# Nanobody substitutions against a nuclear transport factor 2 family protein

The target is a nuclear transport factor 2 family protein from Bacteroidota.

Target sequence: MRNLILFICGFFGMLATQAQSQPTEQAIMEPVVRLFTGMNKGDSAMVHSAFANEITMATVTRDKAGNVVVRRENSLAGFLKAIATPRPEPLSEPIWNTKIEVDGNFAQVWTDYAFYVGKKFSHCGVDAFQLVNTGSGWKIIHLADTRRTTDCNVPTSVSDQFK

Starting nanobody, numbered sequentially rather than by an antibody scheme: EVQLVESGGGVVQPGGSLRLSCAASGFTFSRASMYWYRQAAGIERELIASIFTSGGTDYVDSVKGRFTISRDNSENTMYLQMNSLRAEDTGLYYCAAIQARIKGGVIVPGKVYWGQGTLVTVSS

The two are predicted to dock like this:
């Protein structure tokens, strides 16, 4: 019932004001959903399908001394291998406060996230995606993330799903 | 109850053609991305073609130019036209659907639905 779509008879015009941006944004978000779904199901082919052939990734963290550390990657090979390795508990990456910017065939997605192994909180941060549409659908060309374990501000609607 | 039912598999000679169908029910078809997977004996299931809610399509290299994925939202059916079939295309073909999930304004991992598969055999 909490995800119930409400049908409102007779006021179709009032609901139409929300539909004008959704098809483009839904299309941009399809590879992002596919990435998180593939990670959750351990389906490395599904994860791979979210990305363009050539990609870059960056992870920005702090070390124990508080120095900014940047890890850069230009291959999915290690990530895909990790996804394909069987695990006793699923990986889940809920997102919120998602912002989408679009210029023609280029888009950026900026979103808060939390990462869970089974029901155990692991870390949080921001995911920042750059995507391109070359006519065969939107594909991720760059994914950057930040990682931390404090100041996460995980919504109750997220954290309650993992208790 | 969500159901995905594949049909159209069979035995065909190398160079031949087949058209697979995936009839869907129990969900809003037009709001789901749809996929074809195949599984050869002794090999993990592989994604081979995708069709998105926008109508955009994607293929793995081994089938590009030979296979065409399409959908008919009015009939809740996805198709795979397979041309120039080769022995290595032999396998069990599954359709799959991913539907995004939103709970309390939060996007969570999508729900994946699977069919039971249709067998394609390419042999001389």
């Amino acid at each position: 019932m909490r995800n119930l779509i409400l049908f409102i008879c007779g006021f179709f015009g009032m609901l139409a004001t929300q539909a004008q941006s959704q098809p483009t944004e839904q299309a941009i978000m399809e590879p992002v959903v596919r990435l998180f779904t593939g990670m959750n199901k351990g389906d490395s082919a599904m994860v791979h399908s979210a990305f363009a052939n050539e990609i870059t990734m960056a992870t920005v963290t702090r070390d124990k001394a508080g120095n900014v550390v940047v890890r850069r990657e230009n291959s999915l090979a290690g990530f895909l291998k990790a996804i394909a390795t069987p695990r006793p508990e699923p990986l889940s990456e809920p997102i919120w406060n998602t912002k989408i910017e679009v210029d023609g065939n280029f888009a950026q997605v900026w979103t808060d996230y939390a990462f869970y192994v089974g029901k155990k909180f692991s870390h949080c941060g921001v995911d920042a995606f750059q995507l391109v549409n070359t006519g065969s659908g939107w594909k991720i060309i760059h994914l950057a993330d930040t990682r931390r374990t404090t100041d996460c501000n995980v919504p109750t609607s997220v954290s309650d799903q993992f208790k | 109850e969500v159901q995905l039912v594949e049909s159209g598999g069979g035995v065909v000679q190398p160079g031949g053609s087949l058209r697979l169908s995936c009839a869907a029910s129990g969900f809003t078809f037009s709001r789901a991305s749809m996929y074809w997977y195949r599984q050869a004996a002794g090999i993990e299931r592989e994604l081979i073609a995708s069709i998105f809610t926008s109508g955009g399509t994607d293929y793995v290299d081994s089938v590009k130019g030979r296979f065409t994925i399409s959908r008919d939202n009015s009939e809740n059916t996805m198709y795979l036209q397979m041309n120039s079939l080769r022995a290595e295309d032999t396998g069990l073909y599954y359709c799959a659907a991913i539907q995004a999930r939103i709970k309390g304004g939060v996007i969570v991992p999508g729900k994946v639905y699977w069919g039971q598969g249709t067998l394609v055999t390419v042999s001389s």

All structures and binding outcomes here are computational predictions, not measurements.

## CDR2 around target Arg34 and Lys139

In the first trial, F52Q leaves the predicted stability of the complex about unchanged. Binder Phe52 rests against target Arg34, whereas glutamine touches target Gly137 and hydrogen-bonds to the backbone of neighboring Trp138. Binder Ser33 loses its hydrogen bond to target Glu30, so gains and losses may cancel. The starting design remains the parent sequence, which only a better variant replaces.

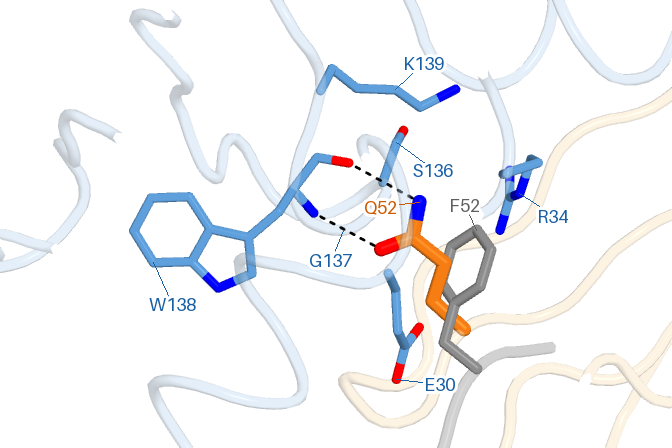
F52Q near target Arg34, Gly137 and Trp138, with the old side chain gray, the new one orange and target residues blue. Throughout, dashed lines are the polar contacts of just the one model drawn; some don't hold up in repeat predictions, and the text doesn't count them.

The predicted effect of F52T on binding is neutral. Threonine trades the contact with target Arg34 for one with Glu30, while binder Tyr35 gains a hydrogen bond to that arginine, perhaps compensating for the missing ring.

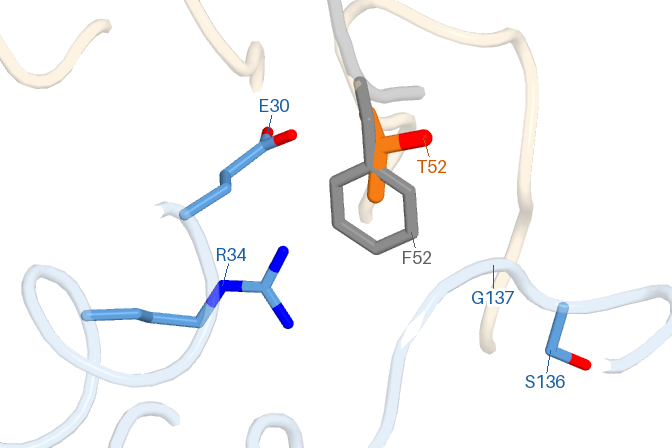
F52T beside target Glu30 and Arg34.

The next trial examines D58R, and modelled binding is diminished. Binder Asp58 forms a salt bridge with target Lys139. Arginine reaches the backbone of target Ser49 and Phe51 with hydrogen bonds, but puts a positive charge beside the lysine, and binder Thr53 loses some contact with target Glu30. Turning attraction into repulsion probably outweighs the new bonds.

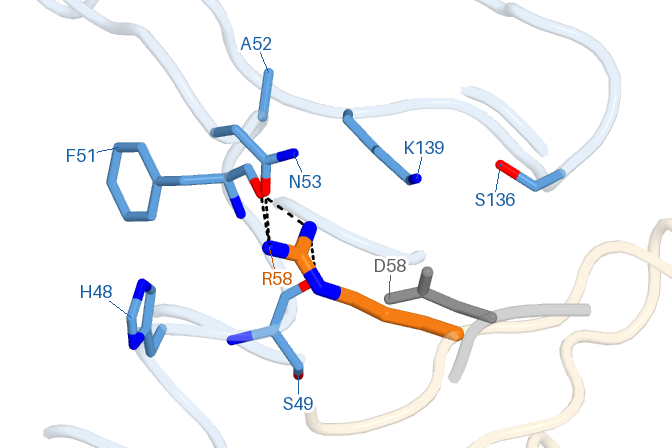
D58R with target Ser49, Phe51 and Lys139.

In predicted binding, the G56N variant is essentially unchanged. Binder Gly56 only grazes target Ser136, while asparagine lies along the target loop from Gly135 to Gly137 and hydrogen-bonds to the Gly135 backbone. Polar groups must shed water to pair up, which may be why the added contact earns nothing.

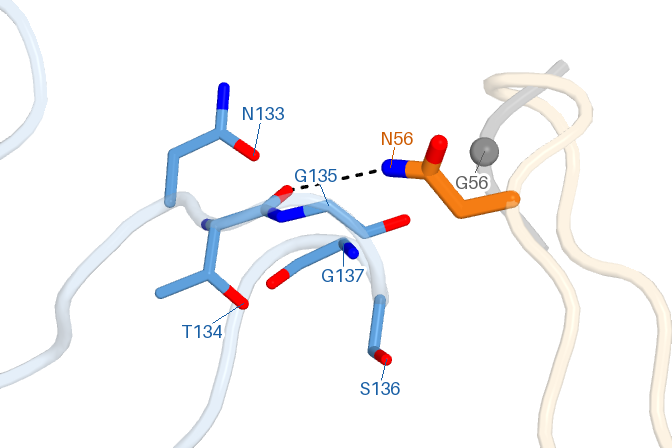
G56N beside target Gly135, Ser136 and Gly137.

## CDR3 around target Thr37

For G110A, the prediction is no change in affinity. The backbone of binder residue 110 hydrogen-bonds to target Thr37 either way. Alanine adds packing against that threonine, so there seems to be room for a methyl group but little reward for it.

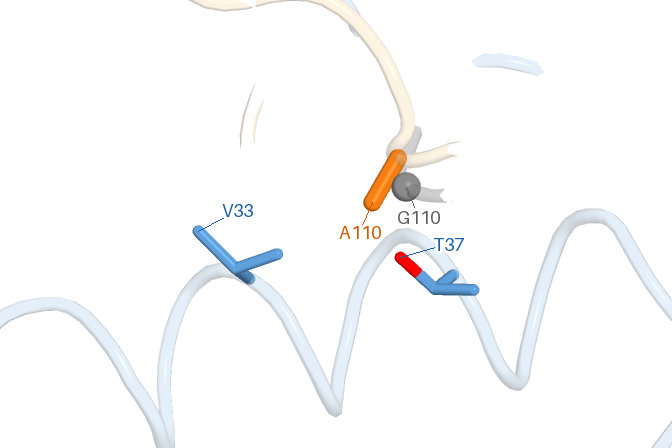
G110A near target Val33 and Thr37.

I98L stabilizes the modelled complex. Binder Ile98 contacts target Thr37 and Met46, whereas leucine lies against Val33, Arg34 and Thr37 of the target helix. Moving the branch one carbon farther from the backbone may fit this surface better, even though binder Ser33 loses its hydrogen bond to target Glu30. Leu98 joins the parent sequence.

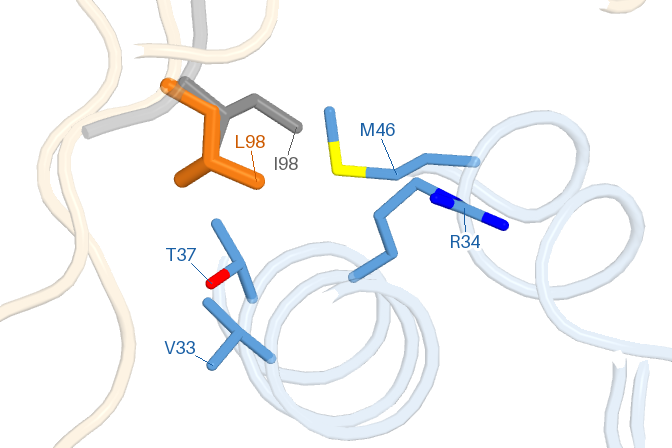
I98L among target Val33, Arg34, Thr37 and Met46.

## CDR1 and CDR2 around target Glu30

The computed effect of F52N on binding is neutral. Asparagine gives up the ring's packing against target Arg34 and only skims the nearby surface. Binder Tyr35 again gains a hydrogen bond to that arginine, possibly offsetting the loss.

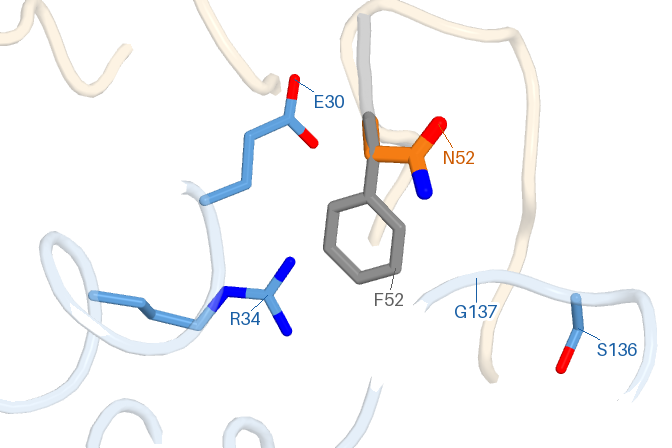
F52N near target Glu30, Arg34, Ser136 and Gly137.

With S33K, predicted binding is greatly diminished. In the parent sequence, Ser33 of CDR1 makes only glancing contact with target Glu30. Lysine might seem a natural partner for glutamate, but the variant cannot be placed reliably on the target, leaving no new contacts to interpret. One possibility is that the long side chain lacks room.

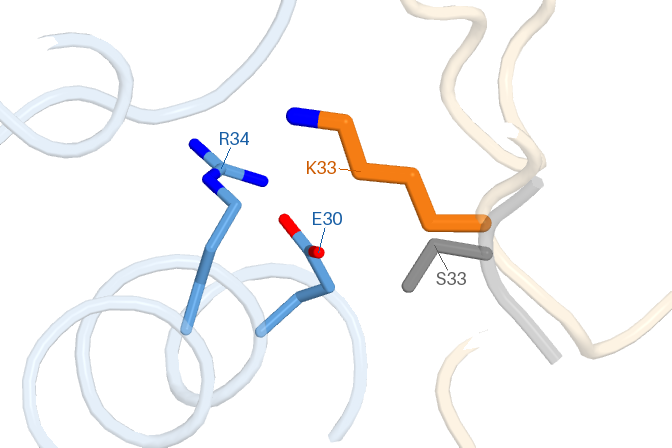
The S33K site with target Glu30 and Arg34.

Tried now alongside Leu98, the F52T variant is improved in predicted binding. Threonine only brushes target Glu30, Arg34 and Ser136, and the ring's packing is gone. The gains lie elsewhere: binder Tyr35 hydrogen-bonds to target Arg34, and the backbone of binder Thr57 to target Ser136. The Tyr35 bond also appears in neutral variants, so the Thr57 bond is the likelier contributor. The same substitution is neutral with Ile98, a reminder that outcomes can depend on background. Thr52 is carried forward.

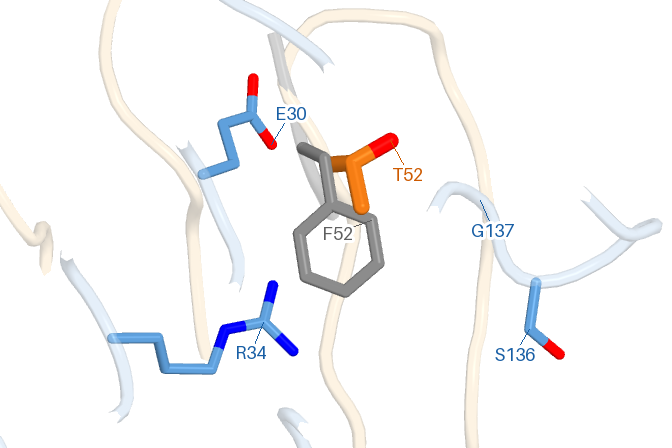
F52T with target Glu30, Arg34 and Ser136.

## CDR3 around target Pro94 and Ile95

For V108Y, the predicted outcome is a gain of affinity. Binder Val108 hardly reaches target Pro94 and Gln161, while tyrosine settles against both. Aromatic rings often stack well on proline, and the longer reach plausibly explains the benefit. Binder Leu98 picks up target Met46, although it and binder Ala100 lose contact with target Val33. Tyr108 enters the parent sequence.

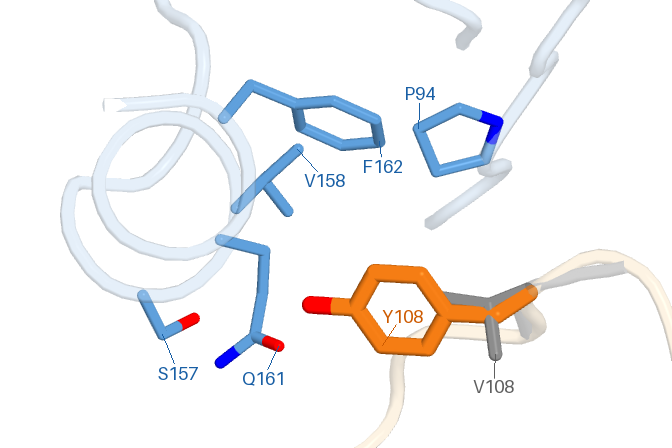
V108Y beside target Pro94 and Gln161.

I107W leaves the modelled complex about as stable as before. Binder Ile107 lies against target Ile95, and their backbones share a hydrogen bond. Tryptophan keeps both interactions and also reaches target Met29 and Val33. Binder Leu98 and Ala100 regain target Val33, but the leucine lets go of target Met46. The extra bulk appears to redistribute packing without improving it, and Ile107 stays.

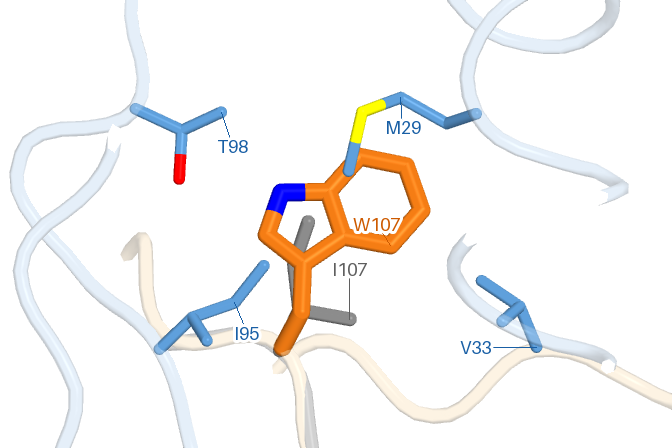
I107W with target Met29, Val33 and Ile95.

## CDR1 and CDR3 near target Gln26 and Gln161

The expected effect of R31S on binding is neutral. Binder Arg31 hydrogen-bonds to target Gln26, while serine finds no lasting partner. That bond evidently contributes little, perhaps because water replaces it readily.

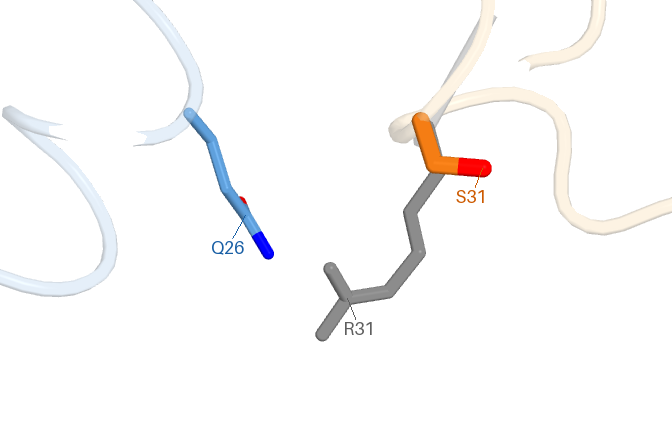
R31S near target Gln26.

The following trial examines K103L, and predicted binding is unaffected. Both lysine and leucine at this CDR3 position scarcely meet target Gln161, which probably explains why removing the charge matters so little. The parent sequence keeps Arg31 and Lys103.

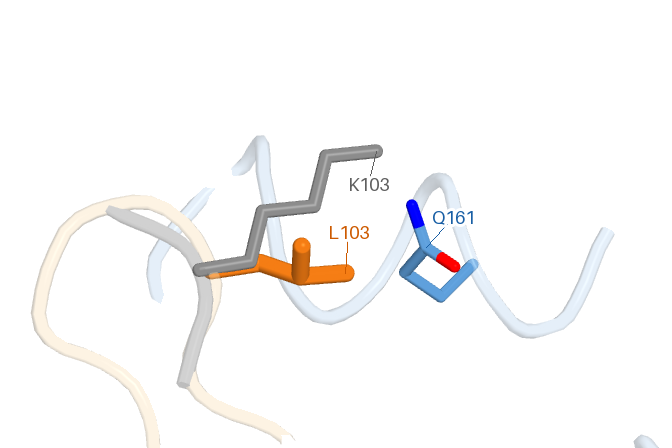
K103L near target Gln161.

## CDR3 from target Met46 to Ile95

In modelled binding, the V112D variant is severely impaired. Binder Val112 leans on target Lys41. Aspartate forms a salt bridge with that lysine and touches target Thr37 and Met46, but also sits close to the negative charge of target Asp43. Binder Tyr37 and Leu98 lose their packing with target Asp43 and Met46, respectively, and binder Thr57 loses its bond to target Ser136. Repulsion and the cost of partly burying a carboxylate likely overwhelm the salt bridge.

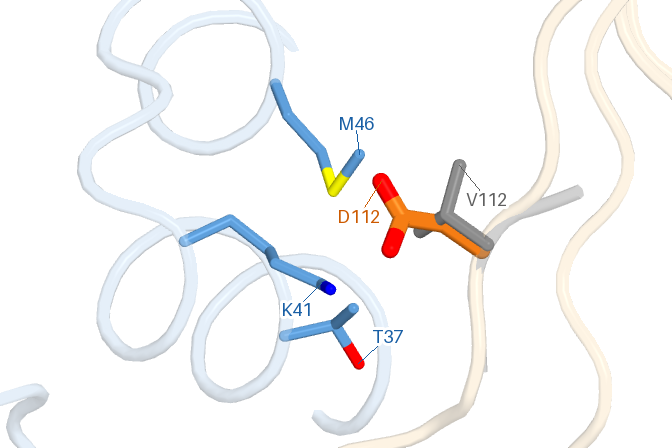
V112D among target Thr37, Lys41 and Met46.

L98Y is predicted to destabilize the complex greatly. Binder Leu98 now spans target Arg34, Thr37 and Met46, whereas tyrosine contacts target Val33 and Thr37. Binder Thr52 gains contact with target Glu30, but binder Tyr35 parts from target Met46 and binder Thr57 loses its bond to target Ser136. The rigid, hydroxyl-tipped ring may be too large here, unsettling its neighbors.

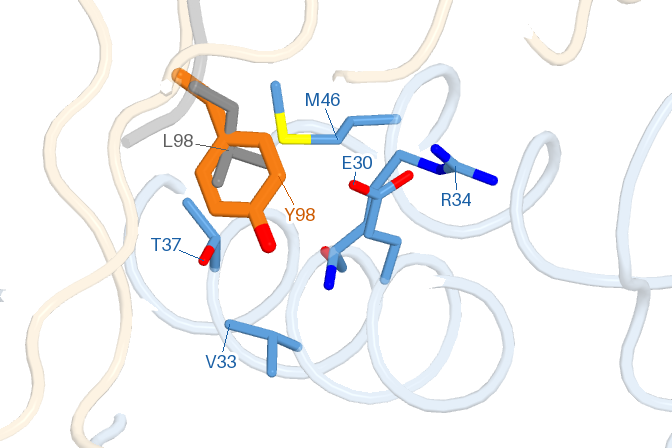
L98Y among target Val33, Arg34, Thr37 and Met46.

The predicted effect of I107D on binding is strongly detrimental. Binder Ile107 holds target Ile95 through both side chain and backbone, but the aspartate variant has no dependable bound arrangement to compare. Since isoleucine and tryptophan are both accepted, a reasonable inference is that this nonpolar patch tolerates extra size far better than a negative charge.

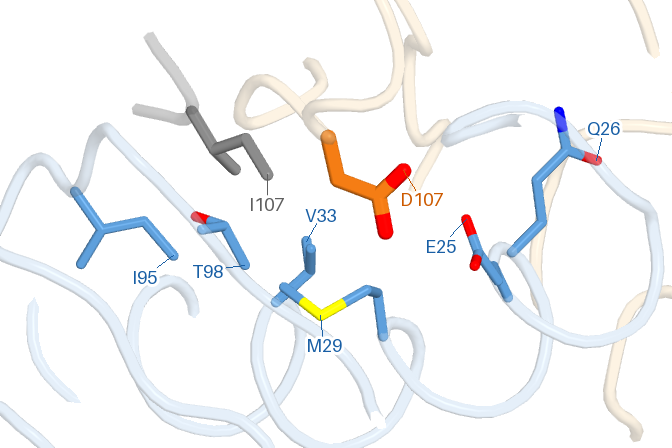
I107D, laid onto the pose of the parent sequence, near target Met29, Val33 and Ile95.

## CDR2 beside target Arg34

With T52Y, computed binding is essentially unaffected. Where binder Thr52 makes only faint contact, tyrosine rests against target Arg34, and binder Tyr35 loses its hydrogen bond to that arginine. Because a large ring ties with threonine, small size alone cannot explain the earlier F52T gain, and the contacts do not fully account for this position. Thr52 stays.

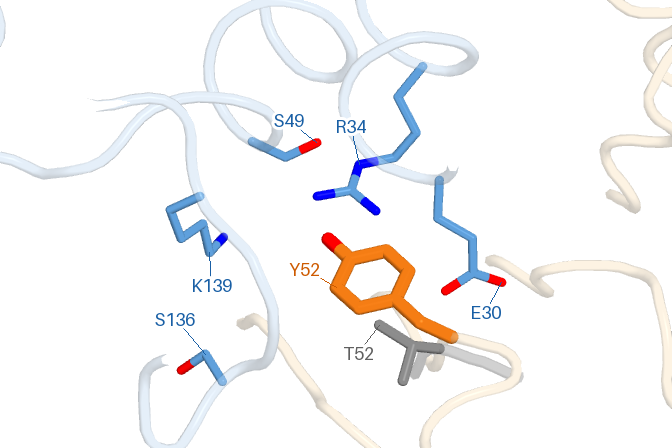
T52Y near target Glu30, Arg34 and Ser136.

## The whole interface

The best design of the series carries I98L, F52T and V108Y. Its predicted binding ranks far above that of the start, and its interface is modelled with confidence.

Final sequence: EVQLVESGGGVVQPGGSLRLSCAASGFTFSRASMYWYRQAAGIERELIASITTSGGTDYVDSVKGRFTISRDNSENTMYLQMNSLRAEDTGLYYCAALQARIKGGVIYPGKVYWGQGTLVTVSS

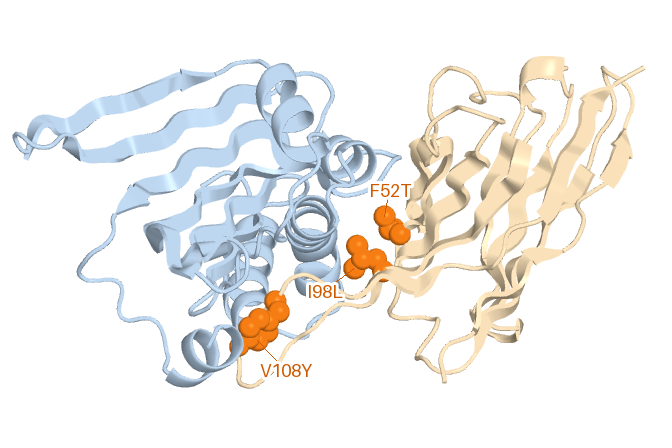
The final complex, with the target pale blue, the binder pale orange and side chains that differ from the start as orange spheres.

The predictions favor well-fitted nonpolar and aromatic side chains in CDR3: leucine at 98 against target Arg34, Thr37 and Met46, tyrosine at 108 against target Pro94 and Gln161, isoleucine or tryptophan at 107 beside target Ile95, and valine at 112 against target Lys41. In CDR2 they favor aspartate at 58, opposite target Lys139, and threonine at 52 once Leu98 is present, with tyrosine doing about as well.

Binder Tyr35, Tyr37, Thr53 and Thr57 supply modelled hydrogen bonds to target Arg34, Asp43, Glu30 and Ser136, respectively, although no trial tests them directly. Binder positions 31, 56, 103 and 110 each tolerate the one alternative tried.

The predictions disfavor aspartate at binder positions 107 and 112, arginine at 58, lysine at 33 and tyrosine at 98. On this target, a nearby opposite charge is not reason enough to add a charged residue, and extra contacts alone do not ensure better predicted binding.